Nanobody variants against a KTSC domain-containing protein

The target is a KTSC domain-containing protein from Amygdalobacter.

Target sequence: MYSLIGKEVHHINLGYGRIRSIKGAYIEVMFEGKAKYFQYPAAFLNLLTMTDSNGADYIRQVLRDYQLAQAKK

Starting nanobody, numbered sequentially along the chain: QVQLQESGGGLVQAGGSLRLSCKASGITLSYYVTTWYRQAPGKERELVALIFGTNTKYTVDSVKGRFTISRDNVQNTVYLEMNNLKPEDTAVYYCNADDEATGVEYWGQGTQVTVSS

Predicted complex (target, then binder):
Amino acid sequence: MYSLIGKEVHHINLGYGRIRSIKGAYIEVMFEGKAKYFQYPAAFLNLLTMTDSNGADYIRQVLRDYQLAQAKK
Amino acid sequence: QVQLQESGGGLVQAGGSLRLSCKASGITLSYYVTTWYRQAPGKERELVALIFGTNTKYTVDSVKGRFTISRDNVQNTVYLEMNNLKPEDTAVYYCNADDEATGVEYWGQGTQVTVSS
Repeated sequence: MYSLIGKEVHHINLGYGRIRSIKGAYIEVMFEGKAKYFQYPAAFLNLLTMTDSNGADYIRQVLRDYQLAQAKK
Repeated sequence: QVQLQESGGGLVQAGGSLRLSCKASGITLSYYVTTWYRQAPGKERELVALIFGTNTKYTVDSVKGRFTISRDNVQNTVYLEMNNLKPEDTAVYYCNADDEATGVEYWGQGTQVTVSS
């Protein structure tokens, strides 16, 4: 079972950060000791990238499901 | 010039209510993740509630059901409606606006909330 908590991400402008928690529809990511909040999973479409390959595979599936759900609306 | 100005703080009896306002100038709040934080003496600043987009909200468990975040786009103002206040809610409350794409953020100066028993 894969967990995002504790995993590294890269943000297009902020560089590398680490996922601390998921809070409802938001993901909390730590960048140099400072908490930032992003829409989850939407931020992974264009702002955040998982750096580990298992994480990237996990997010790819999450985004596929998210985009299918958005297309039905 | 960007400014965030909090208001609505004060002294209130336990069980009472307050509404905090964060009025922004120089930016449009609906483009930012807008957050209320609070900091009690001797404690770290902590998340209270946040809002982004049309109406996506999050409120931390310790205040869930008692506090409500909302945004008025015409007034470019975010609110924190606080009901059933408790002494442990005593803190300086800060408004923050954060652009998730650029990472640029702005802070207000804070407003004091004091809840007496």

All structures and binding effects described here are computed predictions, however plausible, and none has been measured.

What happens when the starting nanobody receives Leu50Lys/Ile51Tyr in CDR2 and Glu100Ile/Glu105Tyr in CDR3? Predicted binding is far weaker, and no reliable pose emerges. Originally, Leu50 lies against the target's Tyr26 and Tyr37, Ile51 only grazes Tyr26, Glu100 hydrogen-bonds to the target's Gln39, and Glu105 pairs with its Lys34 and Lys36. Putting a charge against aromatic rings while removing polar partners could be costly. The starting design remains the template, the best design so far.

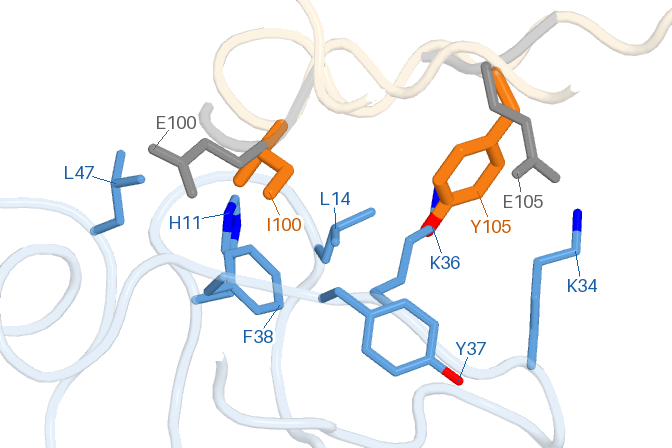
Glu100Ile/Glu105Tyr, laid onto the earlier pose near target Lys34, Lys36 and Phe38, with old side chains gray, new ones orange and target residues blue. Dashes in these pictures mark polar contacts in a single prediction; the description keeps to bonds found in a majority of the models.

How does Phe52Ser/Asp98Glu, in CDR2 and CDR3 respectively, compare? It is predicted to be harmless, with no real gain, so the template stays. Ser52 gives up the phenylalanine's packing on target Tyr26 but keeps the backbone hydrogen bond to it and adds a hydrogen bond to target Gln39. Glu98 preserves the salt bridge to target Lys36. The binder's Val33 now meets Tyr26, so new contacts may offset the missing ring.

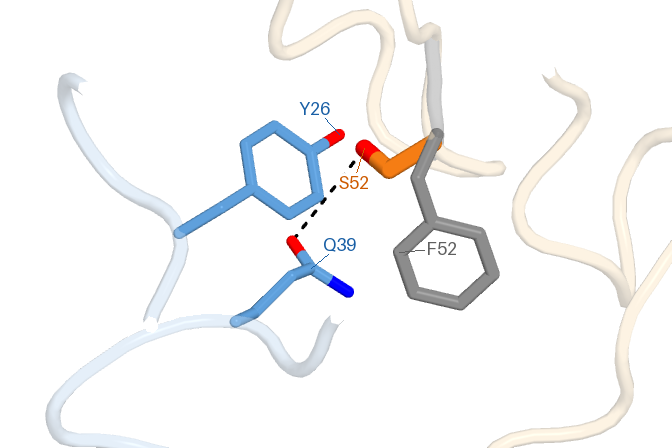
Phe52Ser beside target Tyr26 and Gln39.

What is the effect of Phe52Trp/Tyr58Phe, both in CDR2? The modelled interaction gets much weaker. Trp52 still touches target Gln39 but loses both the packing and the backbone hydrogen bond with target Tyr26. Phe58 keeps the tyrosine's contacts with target Lys23 and Tyr26, though not with Gly24. The larger ring at 52 may fit poorly, but the missing hydroxyl at 58 could also matter.

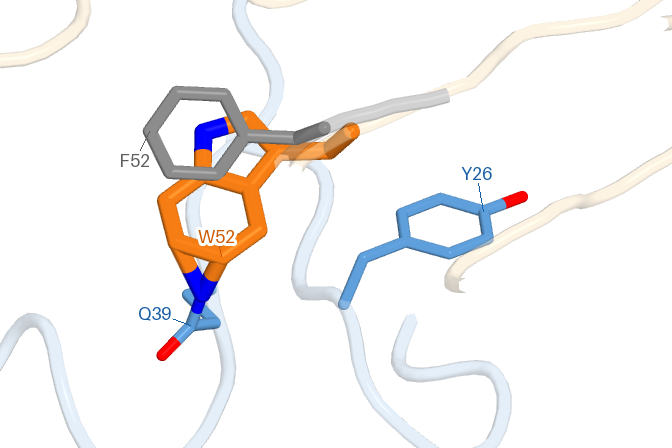
Phe52Trp beside target Tyr26 and Gln39.

Does Gly103Ala in CDR3 make a difference? It is predicted to diminish binding sharply. Gly103 makes a backbone hydrogen bond to target Lys36, whereas alanine loses that bond and touches target Leu14. The backbone bonds from the binder's Phe52 and Thr56 to target Tyr26 also disappear. Glycine probably allows a close approach or backbone shape that even a methyl group disturbs.

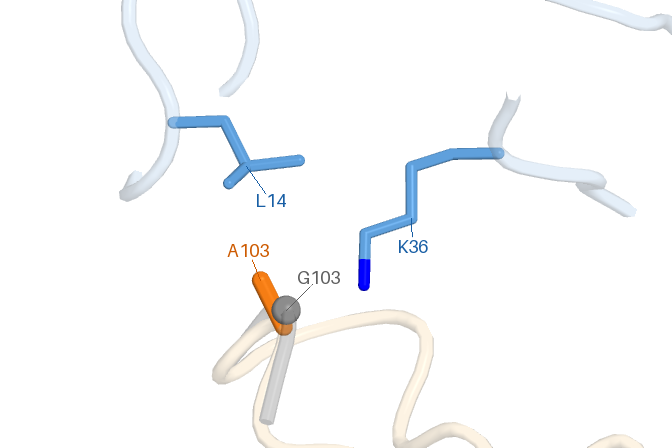
Gly103Ala near target Leu14 and Lys36.

How does Ala101Phe, also in CDR3, fare? Predicted binding is stronger, and this variant becomes the template. Alanine offers only a backbone hydrogen bond to target Asn13. Phenylalanine keeps it and lays its ring against the target's Ile12 and Leu47, loop residues whose hydrophobic side chains suit it. That added burial likely explains the gain, even though CDR2 loses its backbone bonds to target Tyr26.

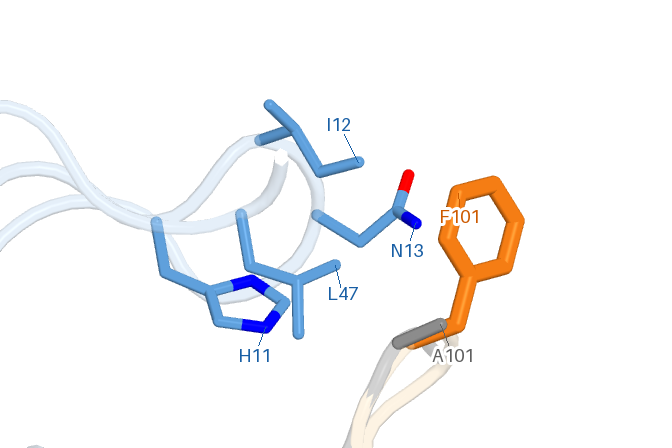
Ala101Phe among target His11, Ile12, Asn13 and Leu47.

What follows from Glu100Thr at the neighboring CDR3 position? The modelled interaction becomes much weaker, and the template is unchanged. Threonine retains the backbone bond to target His11 and the packing on target Phe38, but loses the glutamate's hydrogen bonds to the backbone and side chain of target Gln39. The binder's Thr54 also lets go of Gln39. In this template, the shorter side chain seems to leave that glutamine short of partners.

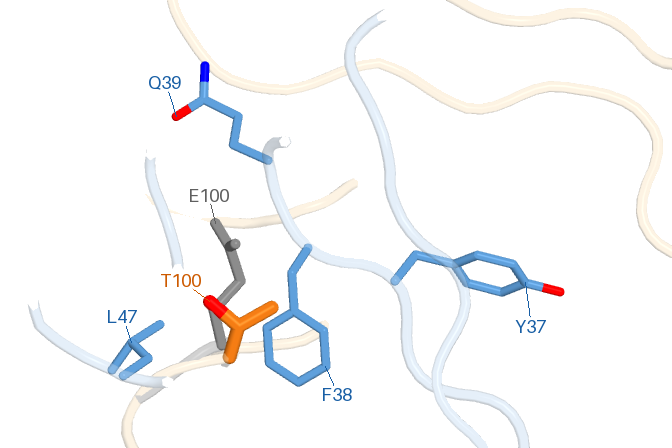
Glu100Thr near target Tyr37, Phe38 and Gln39.

What about Val33Ile in CDR1 together with Glu100Tyr/Phe101Ile/Thr102Arg in CDR3? The combination is predicted to be very harmful, and the complex cannot be modelled with confidence. In the template, Val33 only brushes target Tyr37, and Thr102 does likewise with target Asn13 and Leu14. Removing both the glutamate that holds target Gln39 and the ring that covers target Ile12 is a plausible cause, though no single substitution can be blamed.

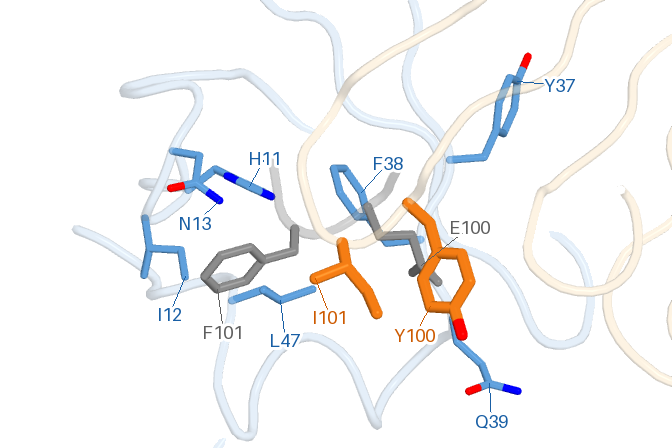
Glu100Tyr/Phe101Ile near target Ile12, Phe38, Gln39 and Leu47.

How does the CDR3 pair Asp98Thr/Phe101Glu perform? Predicted binding is much weaker. Neutral Thr98 cannot form the aspartate's salt bridge and hardly reaches target Lys36. Glu101 keeps the backbone bond to target Asn13 and contact with target Leu47, but leaves Ile12. The variant thus removes a charge where the target offers a partner and adds one beside hydrophobic residues, and either could hurt.

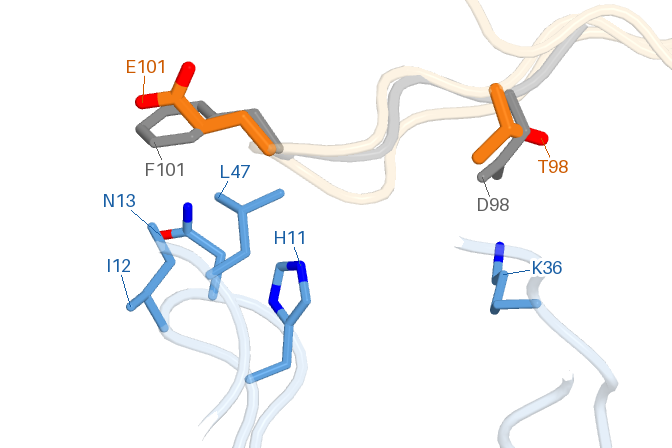
Asp98Thr/Phe101Glu near target Ile12, Asn13, Lys36 and Leu47.

What results from Asn55Thr/Thr56Pro in CDR2 with Glu100Thr/Glu105Asp in CDR3? The set is predicted to boost binding and becomes the template. Asn55 has no stable contact, whereas Thr55 rests on target Tyr26 and Gln39 and hydrogen-bonds to the latter. Pro56 turns a glancing contact with target Ala25 into packing, and backbone bonds to Tyr26 return at binder positions 52 and 56. Asp105 keeps the salt bridges to target Lys34 and Lys36. Thr100 again gives up the bonds to Gln39, but Thr55 may now compensate, which would explain why a substitution predicted to be harmful alone is tolerated here.

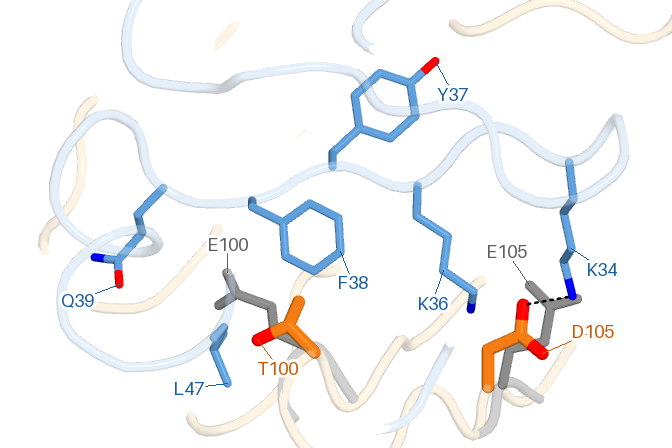
Glu100Thr/Glu105Asp near target Lys34, Lys36, Phe38 and Gln39.

Where does Pro56Thr/Asp98Glu/Thr100Gln/Phe101Ala, spanning CDR2 and CDR3, lead? The modelled interaction weakens greatly. Glu98 keeps the salt bridge to target Lys36, and Gln100 gains a bond to the backbone of target Gln39. However, Ala101 leaves the target's Ile12 and Leu47, while Thr56 touches target Tyr26 without the proline's backbone bond or its packing on Ala25. The binder's Thr55 also loses its hydrogen bond to Gln39. These losses apparently outweigh the gains.

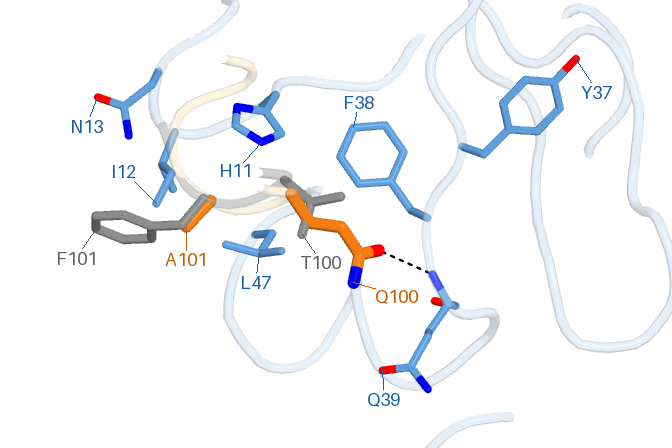
Thr100Gln/Phe101Ala near target Ile12, Phe38, Gln39 and Leu47.

What does Leu50Met/Phe52Leu/Pro56Ile in CDR2, with Gly103Pro in CDR3, do? It is predicted to diminish binding greatly. The new CDR2 residues all maintain contact with target Tyr26, but Ile56 does not cover target Ala25, and the binder's Thr55 loses its bond to target Gln39. Pro103 touches target Leu14 and makes a backbone bond to Lys34 in place of Lys36. Given the result with alanine, replacing the glycine is a likely contributor.

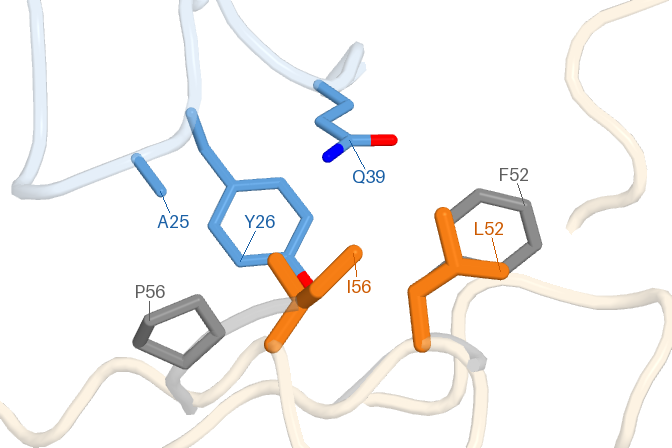
Phe52Leu/Pro56Ile beside target Ala25, Tyr26 and Gln39.

How does Pro56Thr/Phe101Ala behave on its own? Predicted binding is far weaker. Thr56 hydrogen-bonds to target Tyr26 and Gln39 but leaves Ala25, and the binder's Thr55 loses its Tyr26 packing and Gln39 bond. Ala101 keeps only the backbone bond to target Asn13. Losing the ring's contact with the target's Ile12 and Leu47 fits the earlier gain from phenylalanine, although the proline's removal may share the blame.

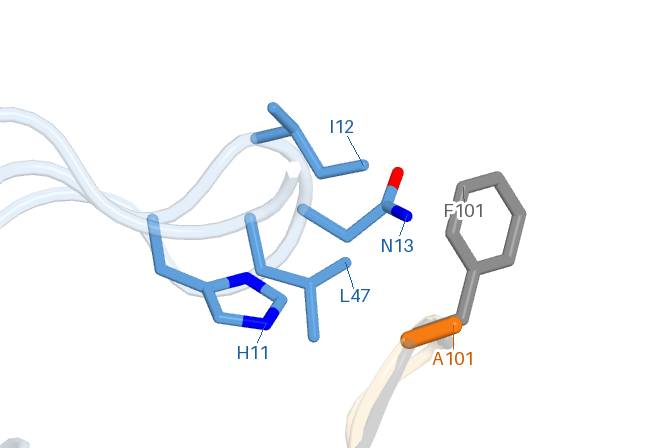
Phe101Ala among target His11, Ile12, Asn13 and Leu47.

What comes of Lys57Tyr/Tyr58Phe in CDR2 plus Gly103Glu/Asp105Gly in CDR3? The variant is predicted to be very harmful and yields no dependable pose. In the template, Lys57 scarcely meets target Tyr26, while Tyr58 lies against it and Lys23. The CDR3 substitutions remove both the glycine that bonds to target Lys36 and an aspartate that pairs with it. They are plausible culprits, but there are no trustworthy new contacts to check.

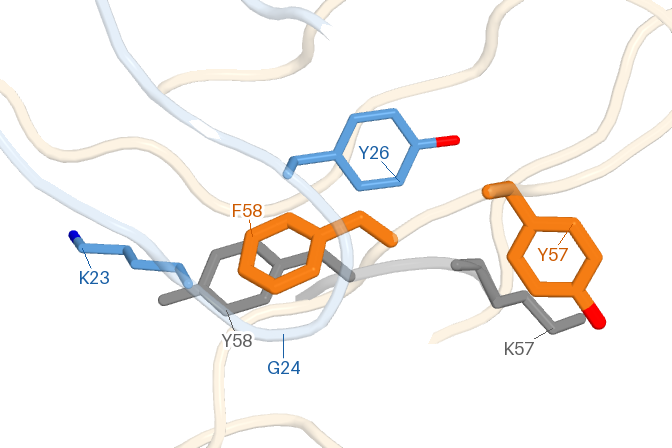
Lys57Tyr/Tyr58Phe near target Lys23, Gly24 and Tyr26.

Does Tyr58Trp/Asp105Thr, in CDR2 and CDR3, alter the picture? Predicted binding is essentially unchanged, and the template is retained. Trp58 covers target Lys23 and Tyr26 just as tyrosine does, and the binder's Thr55 gains contact with target Ala25. Thr105 loses the salt bridges to target Lys34 and Lys36. Either those bridges contribute little while the binder's Asp98 remains, or the other changes make up for them.

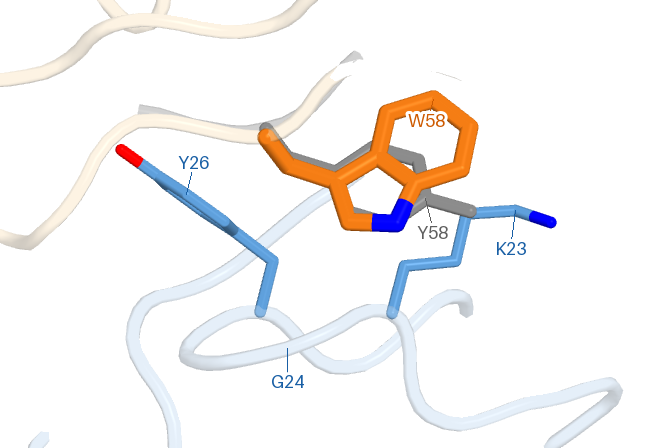
Tyr58Trp near target Lys23, Gly24 and Tyr26.

What is the outcome of Val33Leu/Leu50Ile, in CDR1 and CDR2? The modelled interaction gets stronger, making this variant the template. Val33 only skims target Tyr37, whereas the longer leucine sits against both Tyr26 and Tyr37. Ile50 touches these same tyrosines, as Leu50 does. Fuller hydrophobic coverage of the rings probably explains the gain, though the substitutions are not tested separately.

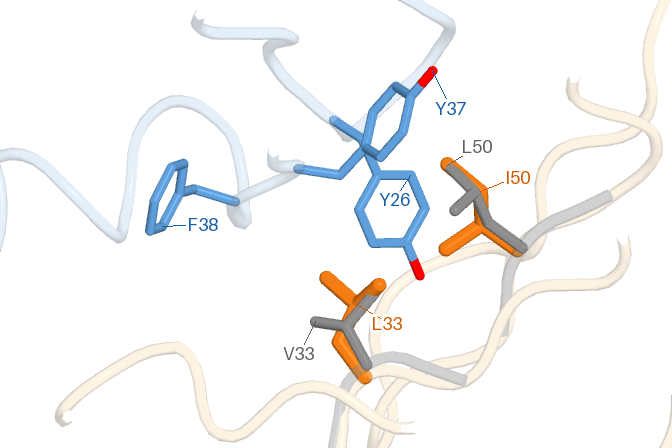
Val33Leu/Leu50Ile beside target Tyr26, Tyr37 and Phe38.

How does Ile50Leu/Tyr58Leu in CDR2 with Asp98Ser/Gly103Asp in CDR3 turn out? Predicted binding is much weaker. Both leucines retain their predecessors' partners, target Tyr26 and Tyr37 for position 50 and Lys23 and Tyr26 for 58. Ser98 trades the salt bridge to target Lys36 for a hydrogen bond, and Asp103 shifts its backbone bond to target Lys34. The binder's Asp99 and Thr102 pick up backbone bonds to Lys36, suggesting that CDR3 settles into a different, less favorable arrangement.

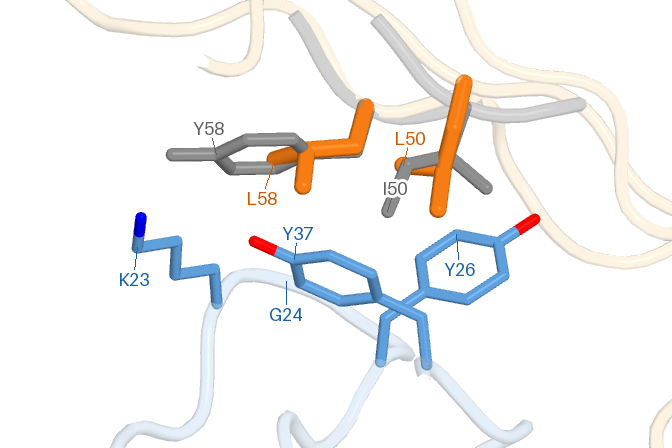
Ile50Leu/Tyr58Leu near target Lys23, Tyr26 and Tyr37.

What happens with Phe52Tyr in CDR2 and Asp98Leu/Thr100Val/Gly103Ala in CDR3? The set is predicted to diminish binding severely, leaving no credible pose. Leucine cannot replace the salt bridge to target Lys36, and Gly103Ala is already predicted to be harmful alone. Tyr52 adds a hydroxyl where the ring meets target Tyr26 and Gln39, while Val100 removes one near target Phe38, but their individual effects are unknown.

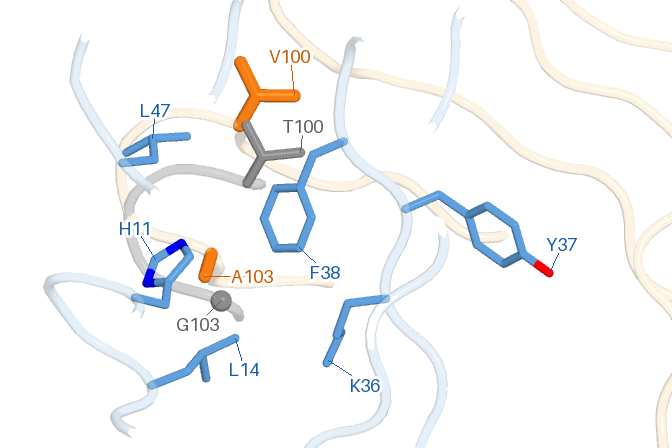
Thr100Val/Gly103Ala near target His11, Leu14, Lys36 and Phe38.

What is the result of Ile50Leu/Thr55Asp/Tyr58Leu in CDR2 with Gly103Phe in CDR3? The modelled interaction gets far weaker. The leucines again keep the existing contacts, and Asp55 still bonds to target Gln39 but leaves Tyr26. Phe103 gains packing on target Leu14, Phe31 and Lys36, yet loses the glycine's backbone bond, and the binder's Asp105 loses its salt bridge to Lys36. Extra hydrophobic contact here does not appear to repay the disruption.

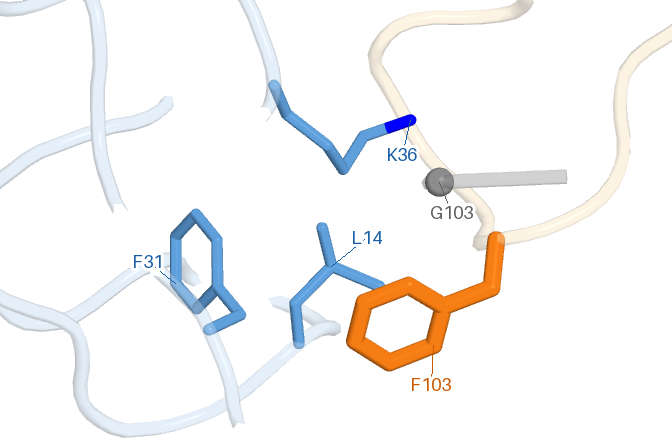
Gly103Phe among target Leu14, Phe31 and Lys36.

The best design overall is the template carrying Val33Leu/Leu50Ile/Asn55Thr/Thr56Pro/Glu100Thr/Ala101Phe/Glu105Asp. Its interface is modelled with confidence, and its predicted binding is far stronger than that of the starting nanobody.

Final sequence: QVQLQESGGGLVQAGGSLRLSCKASGITLSYYLTTWYRQAPGKERELVAIIFGTTPKYTVDSVKGRFTISRDNVQNTVYLEMNNLKPEDTAVYYCNADDTFTGVDYWGQGTQVTVSS

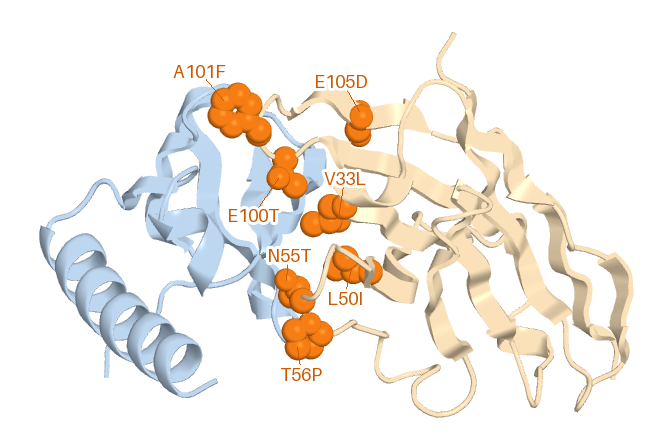
The whole final complex, with the target pale blue, the binder pale orange and side chains that differ from the start as orange spheres.

The predictions favor hydrophobic cover for the target's Tyr26 and Tyr37, supplied by the binder's Leu33 and Ile50 with help from Phe52 and framework Leu47. An aromatic residue at binder position 58, tyrosine or tryptophan, suits target Lys23 and Tyr26. Pro56 fits against target Ala25, and target Gln39 appears to need a hydrogen-bond partner, such as Thr55 or a glutamate at 100.

In CDR3, the predictions favor phenylalanine at 101 against the target's Ile12 and Leu47, with backbone bonds from positions 100 and 101 to target His11 and Asn13. Near target Lys36 they favor glycine at 103 and an acidic residue at 98, while the charge at 105 seems less essential. The changes to avoid are any side chain at 103, a small or charged residue at 101, a neutral one at 98, and shortening Glu100 without another partner for Gln39. Only the evidence for Gly103, Phe101 over alanine and Glu100 comes from single substitutions, so the other preferences are less certain.